# Side-chain changes in a minibinder for MraZ

The target was the transcriptional regulator MraZ from Symbiobacterium thermophilum.

Target sequence: MGEFQHAIDAKGRLIIPAKLREGLGERFIATKGLDRCLFVFPLAEFEAVSQKLRGLGMSSSAARAFNRLFFSGATECELDPQGRILLPANLREYAGIQKDCVIVGVENRVEIWAAERWAEYSEEAGELYTEIAEKLGF

Starting binder sequence: SSFYRRALRFNLRRLRRIRRRLRRRGPRDKREAEDIEARAGNPVMIVLLLAPDSPGTEEDDRLLAEIIEIYVEVMRILERQS

Predicted complex (target, then binder):
């Protein structure tokens, strides 16, 4: 995949690079990612995760509460005719996105970073990746 | 699947610690609440990033379910403080 730089416009719209659009499909989900970035992935992937969660042996109350929290932190997106998505203010605030973004294709997802946040992580990419892996139990 | 199980156990321990702290005292301000939320992570990301393509074991599913239940409680506590 690749790394791309684009600016969000005044209305909160961000161009998704053409090379990444086919992998996302027509409808996709933007949600809070790890370490103050955003993850974007196909709606079908989101639905598969949701179905797995429904199959767990947890209480129906916990399952419903988690689904509500998960949906409130996620936004269904689609491309406009110019290849842009609208990032709602709550996701922009979480990720610290004001203008310049770095968009990264990673296997089956897209990551959106504030440019200054990405610069910090790029300088410490090895250390940050290791720290994230430790948080996830690698 | 051993990496997945270790990640589940690590995240379960983290969430239990976060819950214990929040039960003793809530976040001091909005910035601390945001830091705690970030440290708690998002259990969906554990599944998206780490779960094997094959069906998980019953033990893995039980660990994930407990992680999700604690995460829901943590988020409820953080919302009550706002």
């Amino acid at each position: 995949m690749g790394e791309f730089q684009h600016a969000i416009d005044a209305k909160g719209r961000l161009i998704i690079p053409a090379k990444l659009r086919e992998g996302l499909g027509e409808r996709f989900i933007a949600t809070k990612g790890l370490d103050r970035c955003l993850f974007v992935f196909p709606l079908a992937e989101f639905e598969a995760v949701s179905q797995k969660l429904r199959g767990l042996g947890m209480s129906s109350s916990a399952a419903r509460a988690f689904n509500r929290l998960f949906f409130s932190g996620a936004t269904e997106c689609e491309l406009d005719p110019q290849g842009r998505i609208l990032l709602p203010a709550n996701l922009r605030e979480y990720a610290g996105i004001q203008k310049d973004c770095v968009i990264v294709g990673v296997e089956n997802r897209v990551e959106i970073w504030a440019a200054e946040r990405w610069a910090e992580y790029s300088e410490e990419a090895g250390e940050l990746y290791t720290e994230i892996a430790e948080k996830l139990g690698f | 699947s051993s990496f997945y199980r270790r990640a589940l156990r690590f995240n379960l321990r983290r969430l239990r610690r976060i819950r214990r702290r929040l039960r003793r005292r809530g976040p001091r301000d909005k910035r601390e609440a945001e830091d705690i939320e970030a440290r708690a992570g998002n259990p969906v990301m554990i599944v998206l990033l780490l779960a094997p393509d094959s069906p998980g074991t019953e033990e893995d599913d039980r660990l994930l379910a407990e992680i999700i239940e604690i995460y829901v409680e943590v988020m409820r506590i953080l919302e009550r403080q706002s």

Every structure here was predicted, and every binding outcome was computed from those structures rather than measured.

## Ile68 to Tyr

Changing the binder's Ile68 to Tyr decreased predicted affinity. From helix 3, isoleucine had rested against target Met58 and Phe66, whereas the mutant could not be placed reliably on the target. A large ring with a polar tip may have fitted poorly between these hydrophobic side chains. The starting design remained the incumbent.

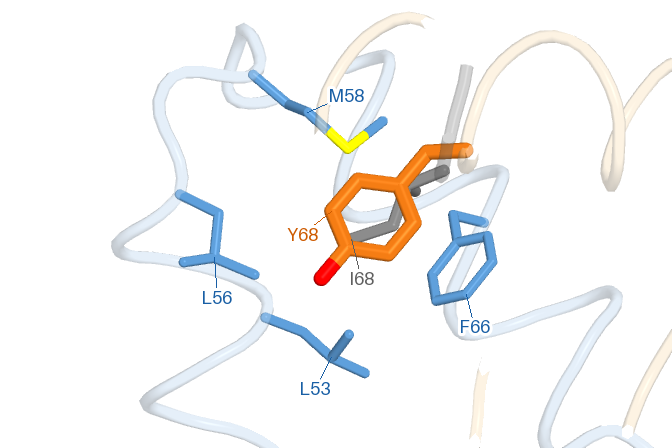
Binder Ile68 to Tyr near target Met58 and Phe66, with the old side chain gray, the new one orange and target residues blue. Here and below, any dashes link polar atoms that lie close in one sampled model; the text goes by what most predictions agree on, which may be fewer bonds.

## Tyr71 to Trp

Predicted affinity fell when the binder's Tyr71 became Trp. The tyrosine, also in helix 3, had lain against target Phe66, and the mutant had no dependable binding geometry. Perhaps the larger indole needed more room than the site offered. Tyr71 stayed.

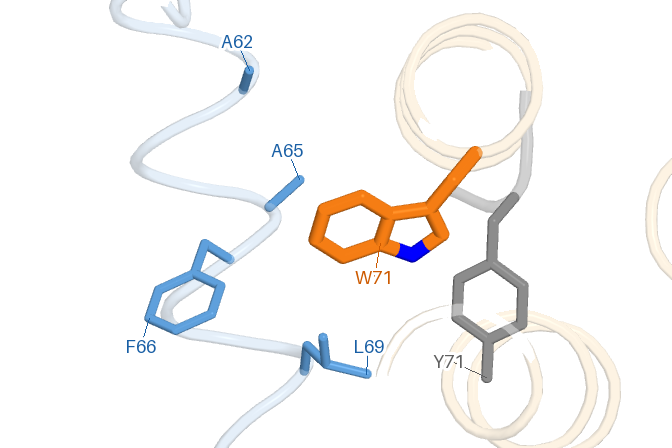
Binder Tyr71 to Trp beside target Ala65, Phe66 and Leu69.

## Gly41 to Phe

With Gly41 to Phe in binder helix 2, predicted affinity rose. Glycine had made no lasting contact, but the ring reached target Lys32, Gly33 and Phe70, probably covering surface that had been left bare. The binder also shifted, so that its Asn42 touched target Leu34 and hydrogen-bonded to target Asp35, while its Phe10 and Pro43 lost contacts. This mutant became the incumbent.

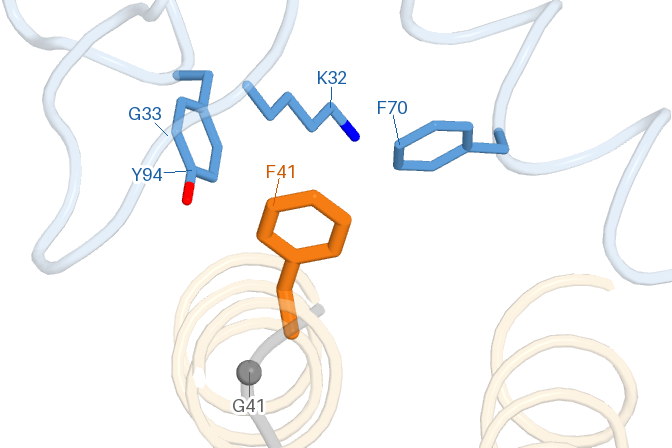
Binder Gly41 to Phe with target Lys32, Gly33, Phe70 and Tyr94.

## Glu34 to Tyr and Phe41 to Met

Together, the binder changes Glu34 to Tyr and Phe41 to Met decreased predicted affinity. Glu34, in helix 2, had sat near the similarly charged target Glu93, but removing that charge did not yield a well-defined complex. Flexible methionine may have been a poor substitute for the ring against target Phe70, though either change could have been responsible. Neither was kept.

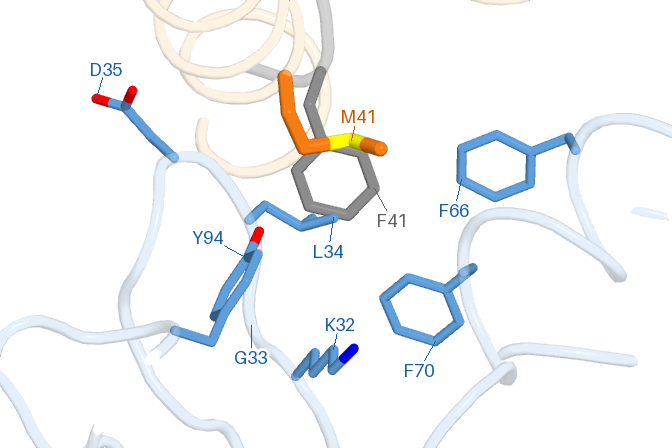
Binder Phe41 to Met among target Lys32, Gly33, Phe66 and Phe70.

## Phe41 to Ser

Phe41 to Ser in the binder made predicted affinity fall steeply, and the mutant's position on the target became uncertain. Small, polar serine presumably could not span target Lys32, Gly33 and Phe70 as the ring had. Made alone, this change supported the importance of Phe41, which stayed.

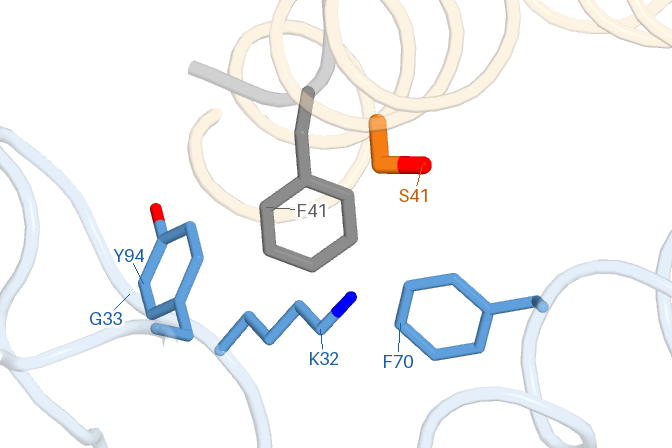
Binder Phe41 to Ser facing target Lys32, Gly33 and Phe70.

## Asp35 to Asn

Predicted affinity held about steady after the binder's Asp35 was changed to Asn. A salt bridge from helix 2 to target Arg36 dwindled to a glancing contact. The bridge apparently contributed little, as is common for ion pairs that compete with water. The incumbent stood.

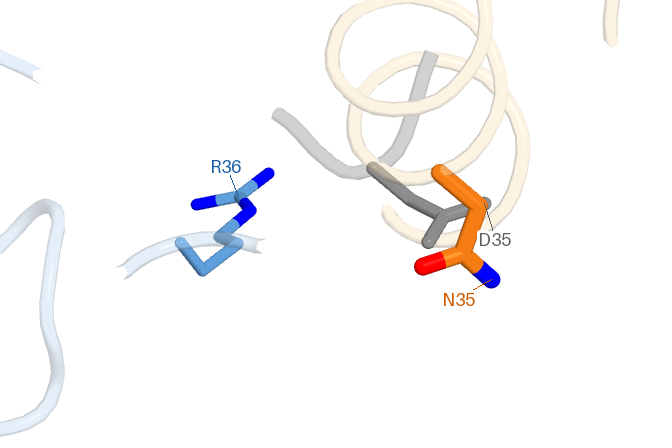
Binder Asp35 to Asn next to target Arg36.

## Val44 to Thr

Val44 to Thr, in binder helix 2, increased predicted affinity. Valine had touched target Phe66, and threonine touched Phe70 as well. Binder Tyr71 also reached target Leu69, while binder Ala38 eased away from target Arg36. Threonine resembles valine in shape but is more polar, so subtle repacking seemed a likelier cause than its hydroxyl. The change was carried forward.

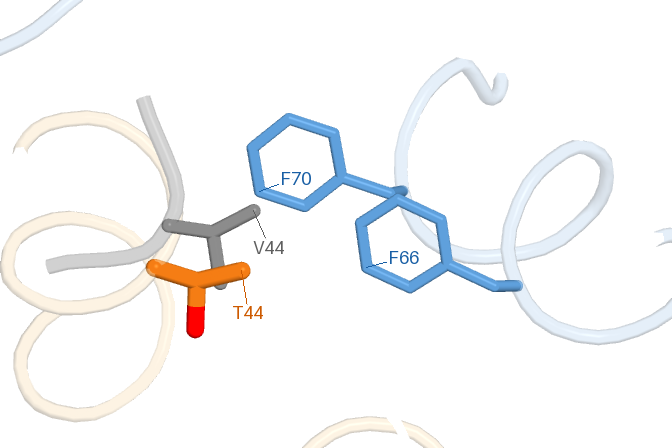
Binder Val44 to Thr against target Phe66 and Phe70.

## Asp61 to Glu

Lengthening the binder's Asp61 to Glu left predicted affinity essentially unchanged. Both acids leaned on target Leu56 from helix 3, and the extra methylene found no new partner. Asp61 was retained.

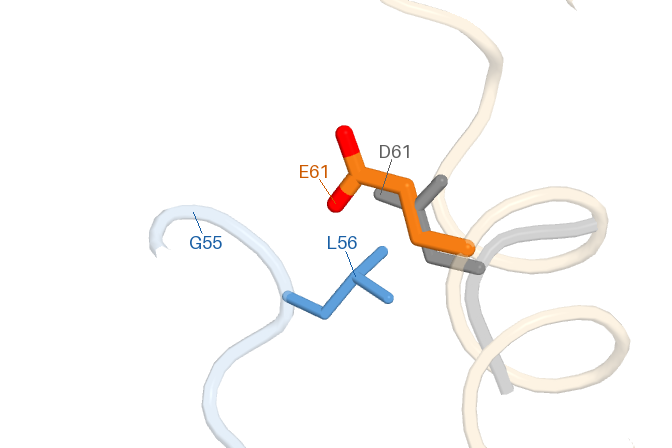
Binder Asp61 to Glu near target Gly55 and Leu56.

## Pro52 to Val

Predicted affinity increased with Pro52 to Val in binder helix 2. A backbone hydrogen bond to target Lys52 gave way to nonpolar contact with target Ala48 and Val49. Target Lys52 now formed a salt bridge with binder Asp61 and touched binder Leu64, although binder Leu49 lost target Leu34. Removing proline's backbone constraint may have helped this region settle. The mutant became the incumbent.

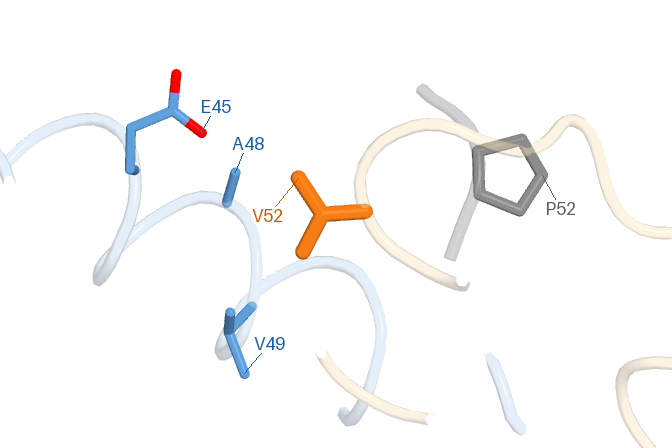
Binder Pro52 to Val near target Ala48 and Val49, with the old binder superimposed on the new pose.

## Leu49 to Gly

When the binder's Leu49 became Gly, predicted affinity fell sharply. Leucine had met target Phe39 from helix 2, and glycine made no consistent contact. The binder shifted, its Phe41 leaving target Lys32 and Gly33 and its Asn42 losing the bond to the backbone of target Asp35. Glycine probably both opened a cavity and loosened the helix. Leu49 stayed.

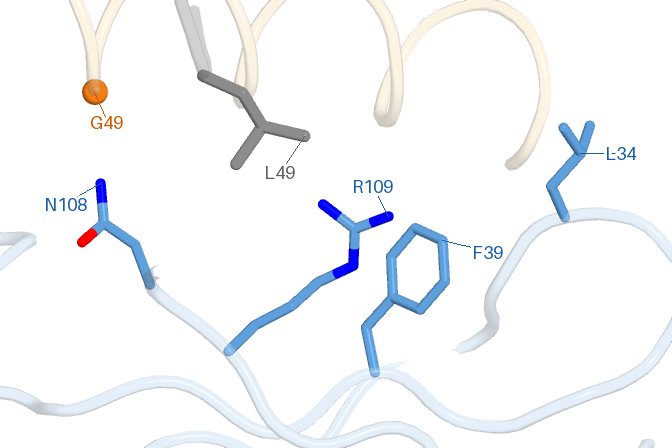
Binder Leu49 to Gly with target Leu34, Phe39 and Arg109.

## Tyr4 to Phe and Asp53 to Phe

The binder changes Tyr4 to Phe and Asp53 to Phe brought a decrease in predicted affinity. Tyr4, in helix 1, had grazed target Lys52, and Asp53, in helix 2, had sat near the negative charge of target Glu107. Neither new ring engaged the target, though binder Phe3 gained target Leu136. These contacts did not explain the decrease, and both changes were dropped.

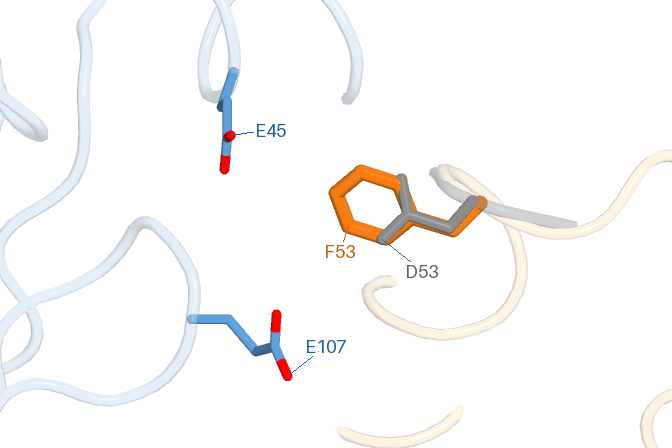
Binder Asp53 to Phe near target Glu45 and Glu107.

## Asn42 to Val and Met75 to Ile

A large fall in predicted affinity followed the binder changes Asn42 to Val and Met75 to Ile. Valine touched target Gly33, Leu34 and Phe39 but could not reproduce asparagine's hydrogen bonds to the backbone and side chain of target Asp35. The binder moved, and its Phe41 and Met45 lost contacts. Ile75, in helix 3, still met target Leu69, making the lost hydrogen bonds the likelier, though unisolated, cause. The incumbent stood.

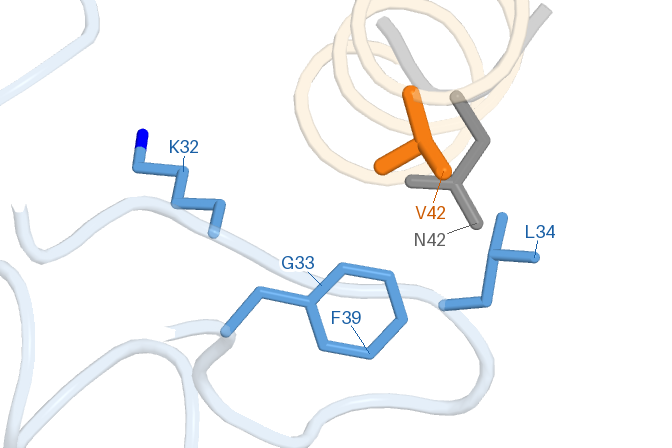
Binder Asn42 to Val near target Gly33, Leu34 and Phe39, with the old binder overlaid on the new pose.

## Arg14 to Ile

Arg14 to Ile, in binder helix 1, made no appreciable difference to predicted affinity. Neither residue had a persistent target partner, so the added hydrophobicity presumably had nothing to cover. Arg14 was kept.

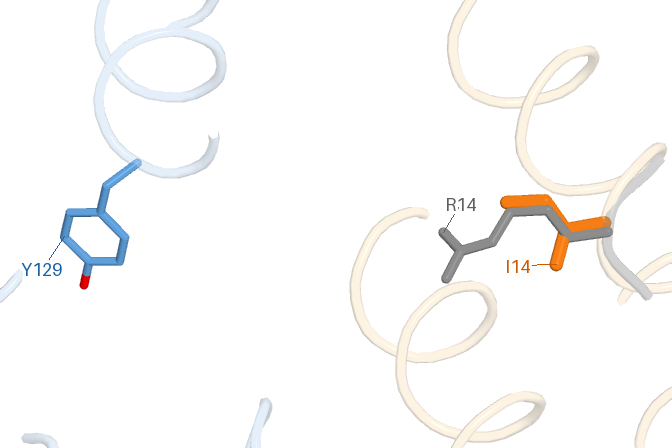
Binder Arg14 to Ile, shown with target Tyr129.

## Ala38 to Val and Met75 to Ala

Predicted affinity rose when the binder took Ala38 to Val and Met75 to Ala. In helix 2, valine sat firmly against target Arg36, which alanine had only brushed. Ala75 still touched target Leu69, binder Leu49 reached target Phe41, and binder Glu79 formed a salt bridge with target Arg68. Added bulk at one site and less at the other may have improved the fit, but their contributions could not be separated. Both entered the incumbent.

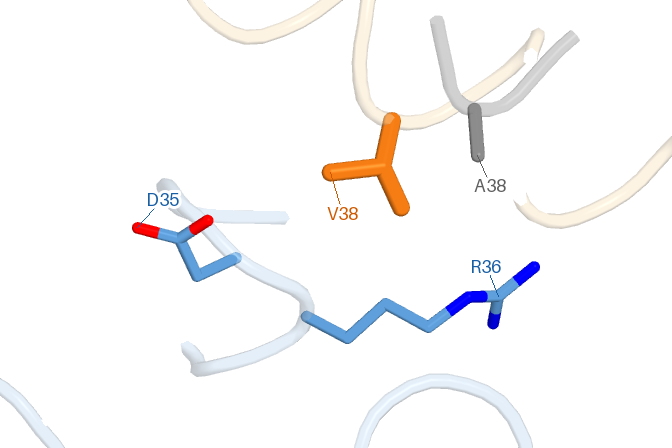
Binder Ala38 to Val beside target Asp35 and Arg36.

## Arg6 to Tyr and Val52 to Ala

Combining Arg6 to Tyr and Val52 to Ala in the binder left predicted affinity about level. Helix 1 lost the hydrogen bond from Arg6 to the backbone of target Leu136, and Ala52 only skimmed target Val49. Neither that bond nor valine's bulk appeared essential, consistent with the earlier gain at position 52 coming partly from removing proline. The changes were not adopted.

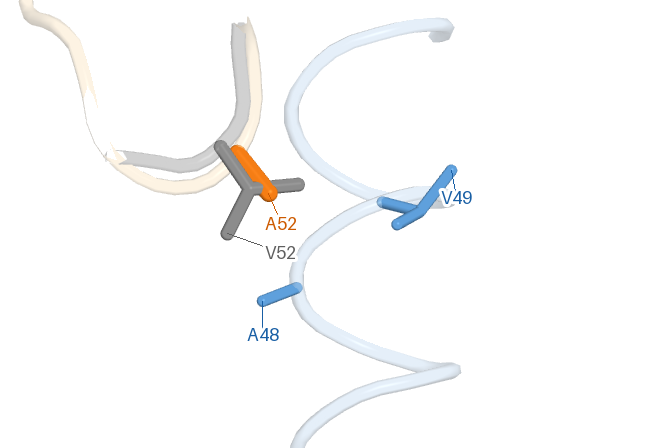
Binder Val52 to Ala facing target Ala48 and Val49.

## Ile68 to Val and Glu69 to Leu

Ile68 to Val and Glu69 to Leu, neighbors in binder helix 3, together increased predicted affinity. Valine gave up target Leu53 but kept Met58 and Phe66. Leucine joined it on target Met58, where glutamate had lacked a stable partner. Binder Ala65 gained target Leu56, while binder Val72 lost target Leu69. The pair plausibly gave the methionine a better nonpolar cover, and both changes were carried forward.

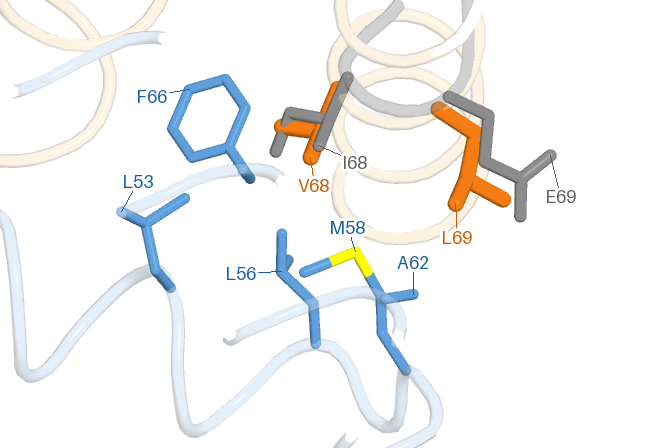
Binder Ile68 to Val and Glu69 to Leu around target Leu53, Met58 and Phe66.

## Met45 to Val and Ala65 to Asn

Predicted affinity decreased greatly with the binder changes Met45 to Val and Ala65 to Asn. Val45 kept methionine's partners, target Leu34, Phe39 and Phe70, but may have filled the space less fully. Polar Asn65 only grazed target Leu56 and Met58, where alanine had nestled against Leu56. Binder Leu69 and Val72 also lost contacts, while helix 1 gained some. Either change could have done the damage, and both were discarded.

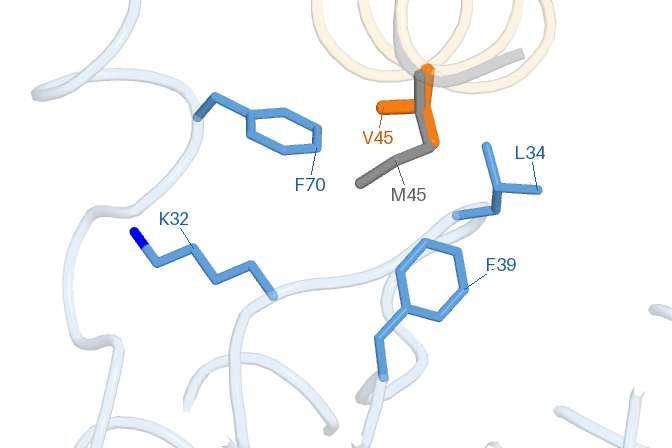
Binder Met45 to Val among target Leu34, Phe39 and Phe70.

## Glu34 to Trp and Phe41 to Asp

With Glu34 to Trp and Phe41 to Asp in the binder, predicted affinity fell a long way, and no trustworthy complex emerged. Glu34 had made only marginal contact with target Arg36, whereas Phe41 had covered target Lys32, Gly33 and Phe70. Losing the ring was the probable cause, given the serine mutant, although tryptophan may have contributed. The incumbent stood.

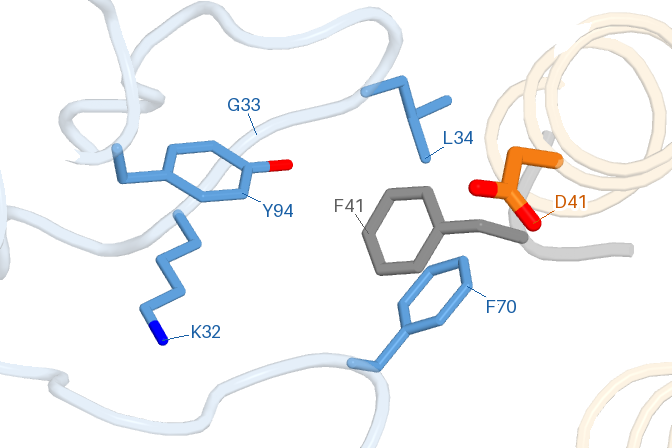
Binder Phe41 to Asp near target Lys32, Gly33 and Phe70.

## The final design

The best design carried Ala38 to Val, Gly41 to Phe, Val44 to Thr, Pro52 to Val, Ile68 to Val, Glu69 to Leu and Met75 to Ala. Its predicted affinity was far above that of the starting design, and its interface was modelled with confidence.

Final binder sequence: SSFYRRALRFNLRRLRRIRRRLRRRGPRDKREAEDIEVRAFNPTMIVLLLAVDSPGTEEDDRLLAEIVLIYVEVARILERQS

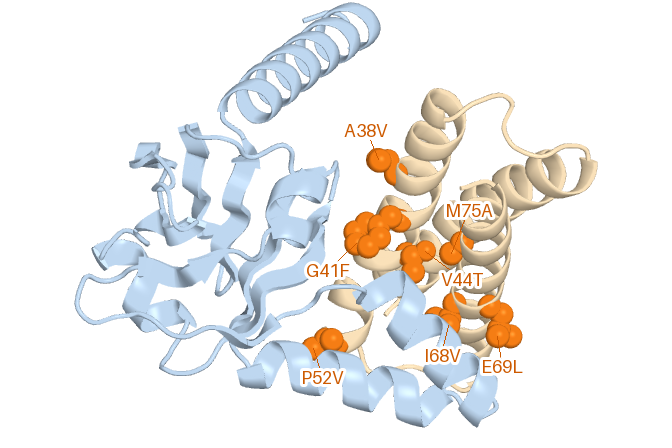
The final complex, with the target pale blue, the binder pale orange and side chains that differ from the start as orange spheres.

## What MraZ wants from a binder

The predictions favored a largely nonpolar face built from binder helices 2 and 3. On helix 2, they favored a Phe41 ring over target Lys32, Gly33 and Phe70, and a hydrophobic Leu49 near target Phe39 and Phe41. Thr44 suited target Phe66 and Phe70, and valine did better than proline at binder position 52. Paired changes gave weaker support for Val38 against target Arg36, Asn42 hydrogen-bonding to target Asp35, and Met45 against target Leu34, Phe39 and Phe70.

On helix 3, the favored design placed small or medium aliphatic residues at positions 65, 68, 69 and 75, along target Leu56, Met58, Phe66 and Leu69, with Tyr71 beside the target's aromatic rings. Binder Asp61 and Glu79 added salt bridges to target Lys52 and Arg68, though their worth was not isolated.

The predictions disfavored enlarging binder positions 68 and 71, putting a small polar residue at 41, or stripping the side chain from 49. They also cautioned, less directly, against removing the amide at 42 or adding one at 65. None of the mutants with changes in helix 1 increased predicted affinity.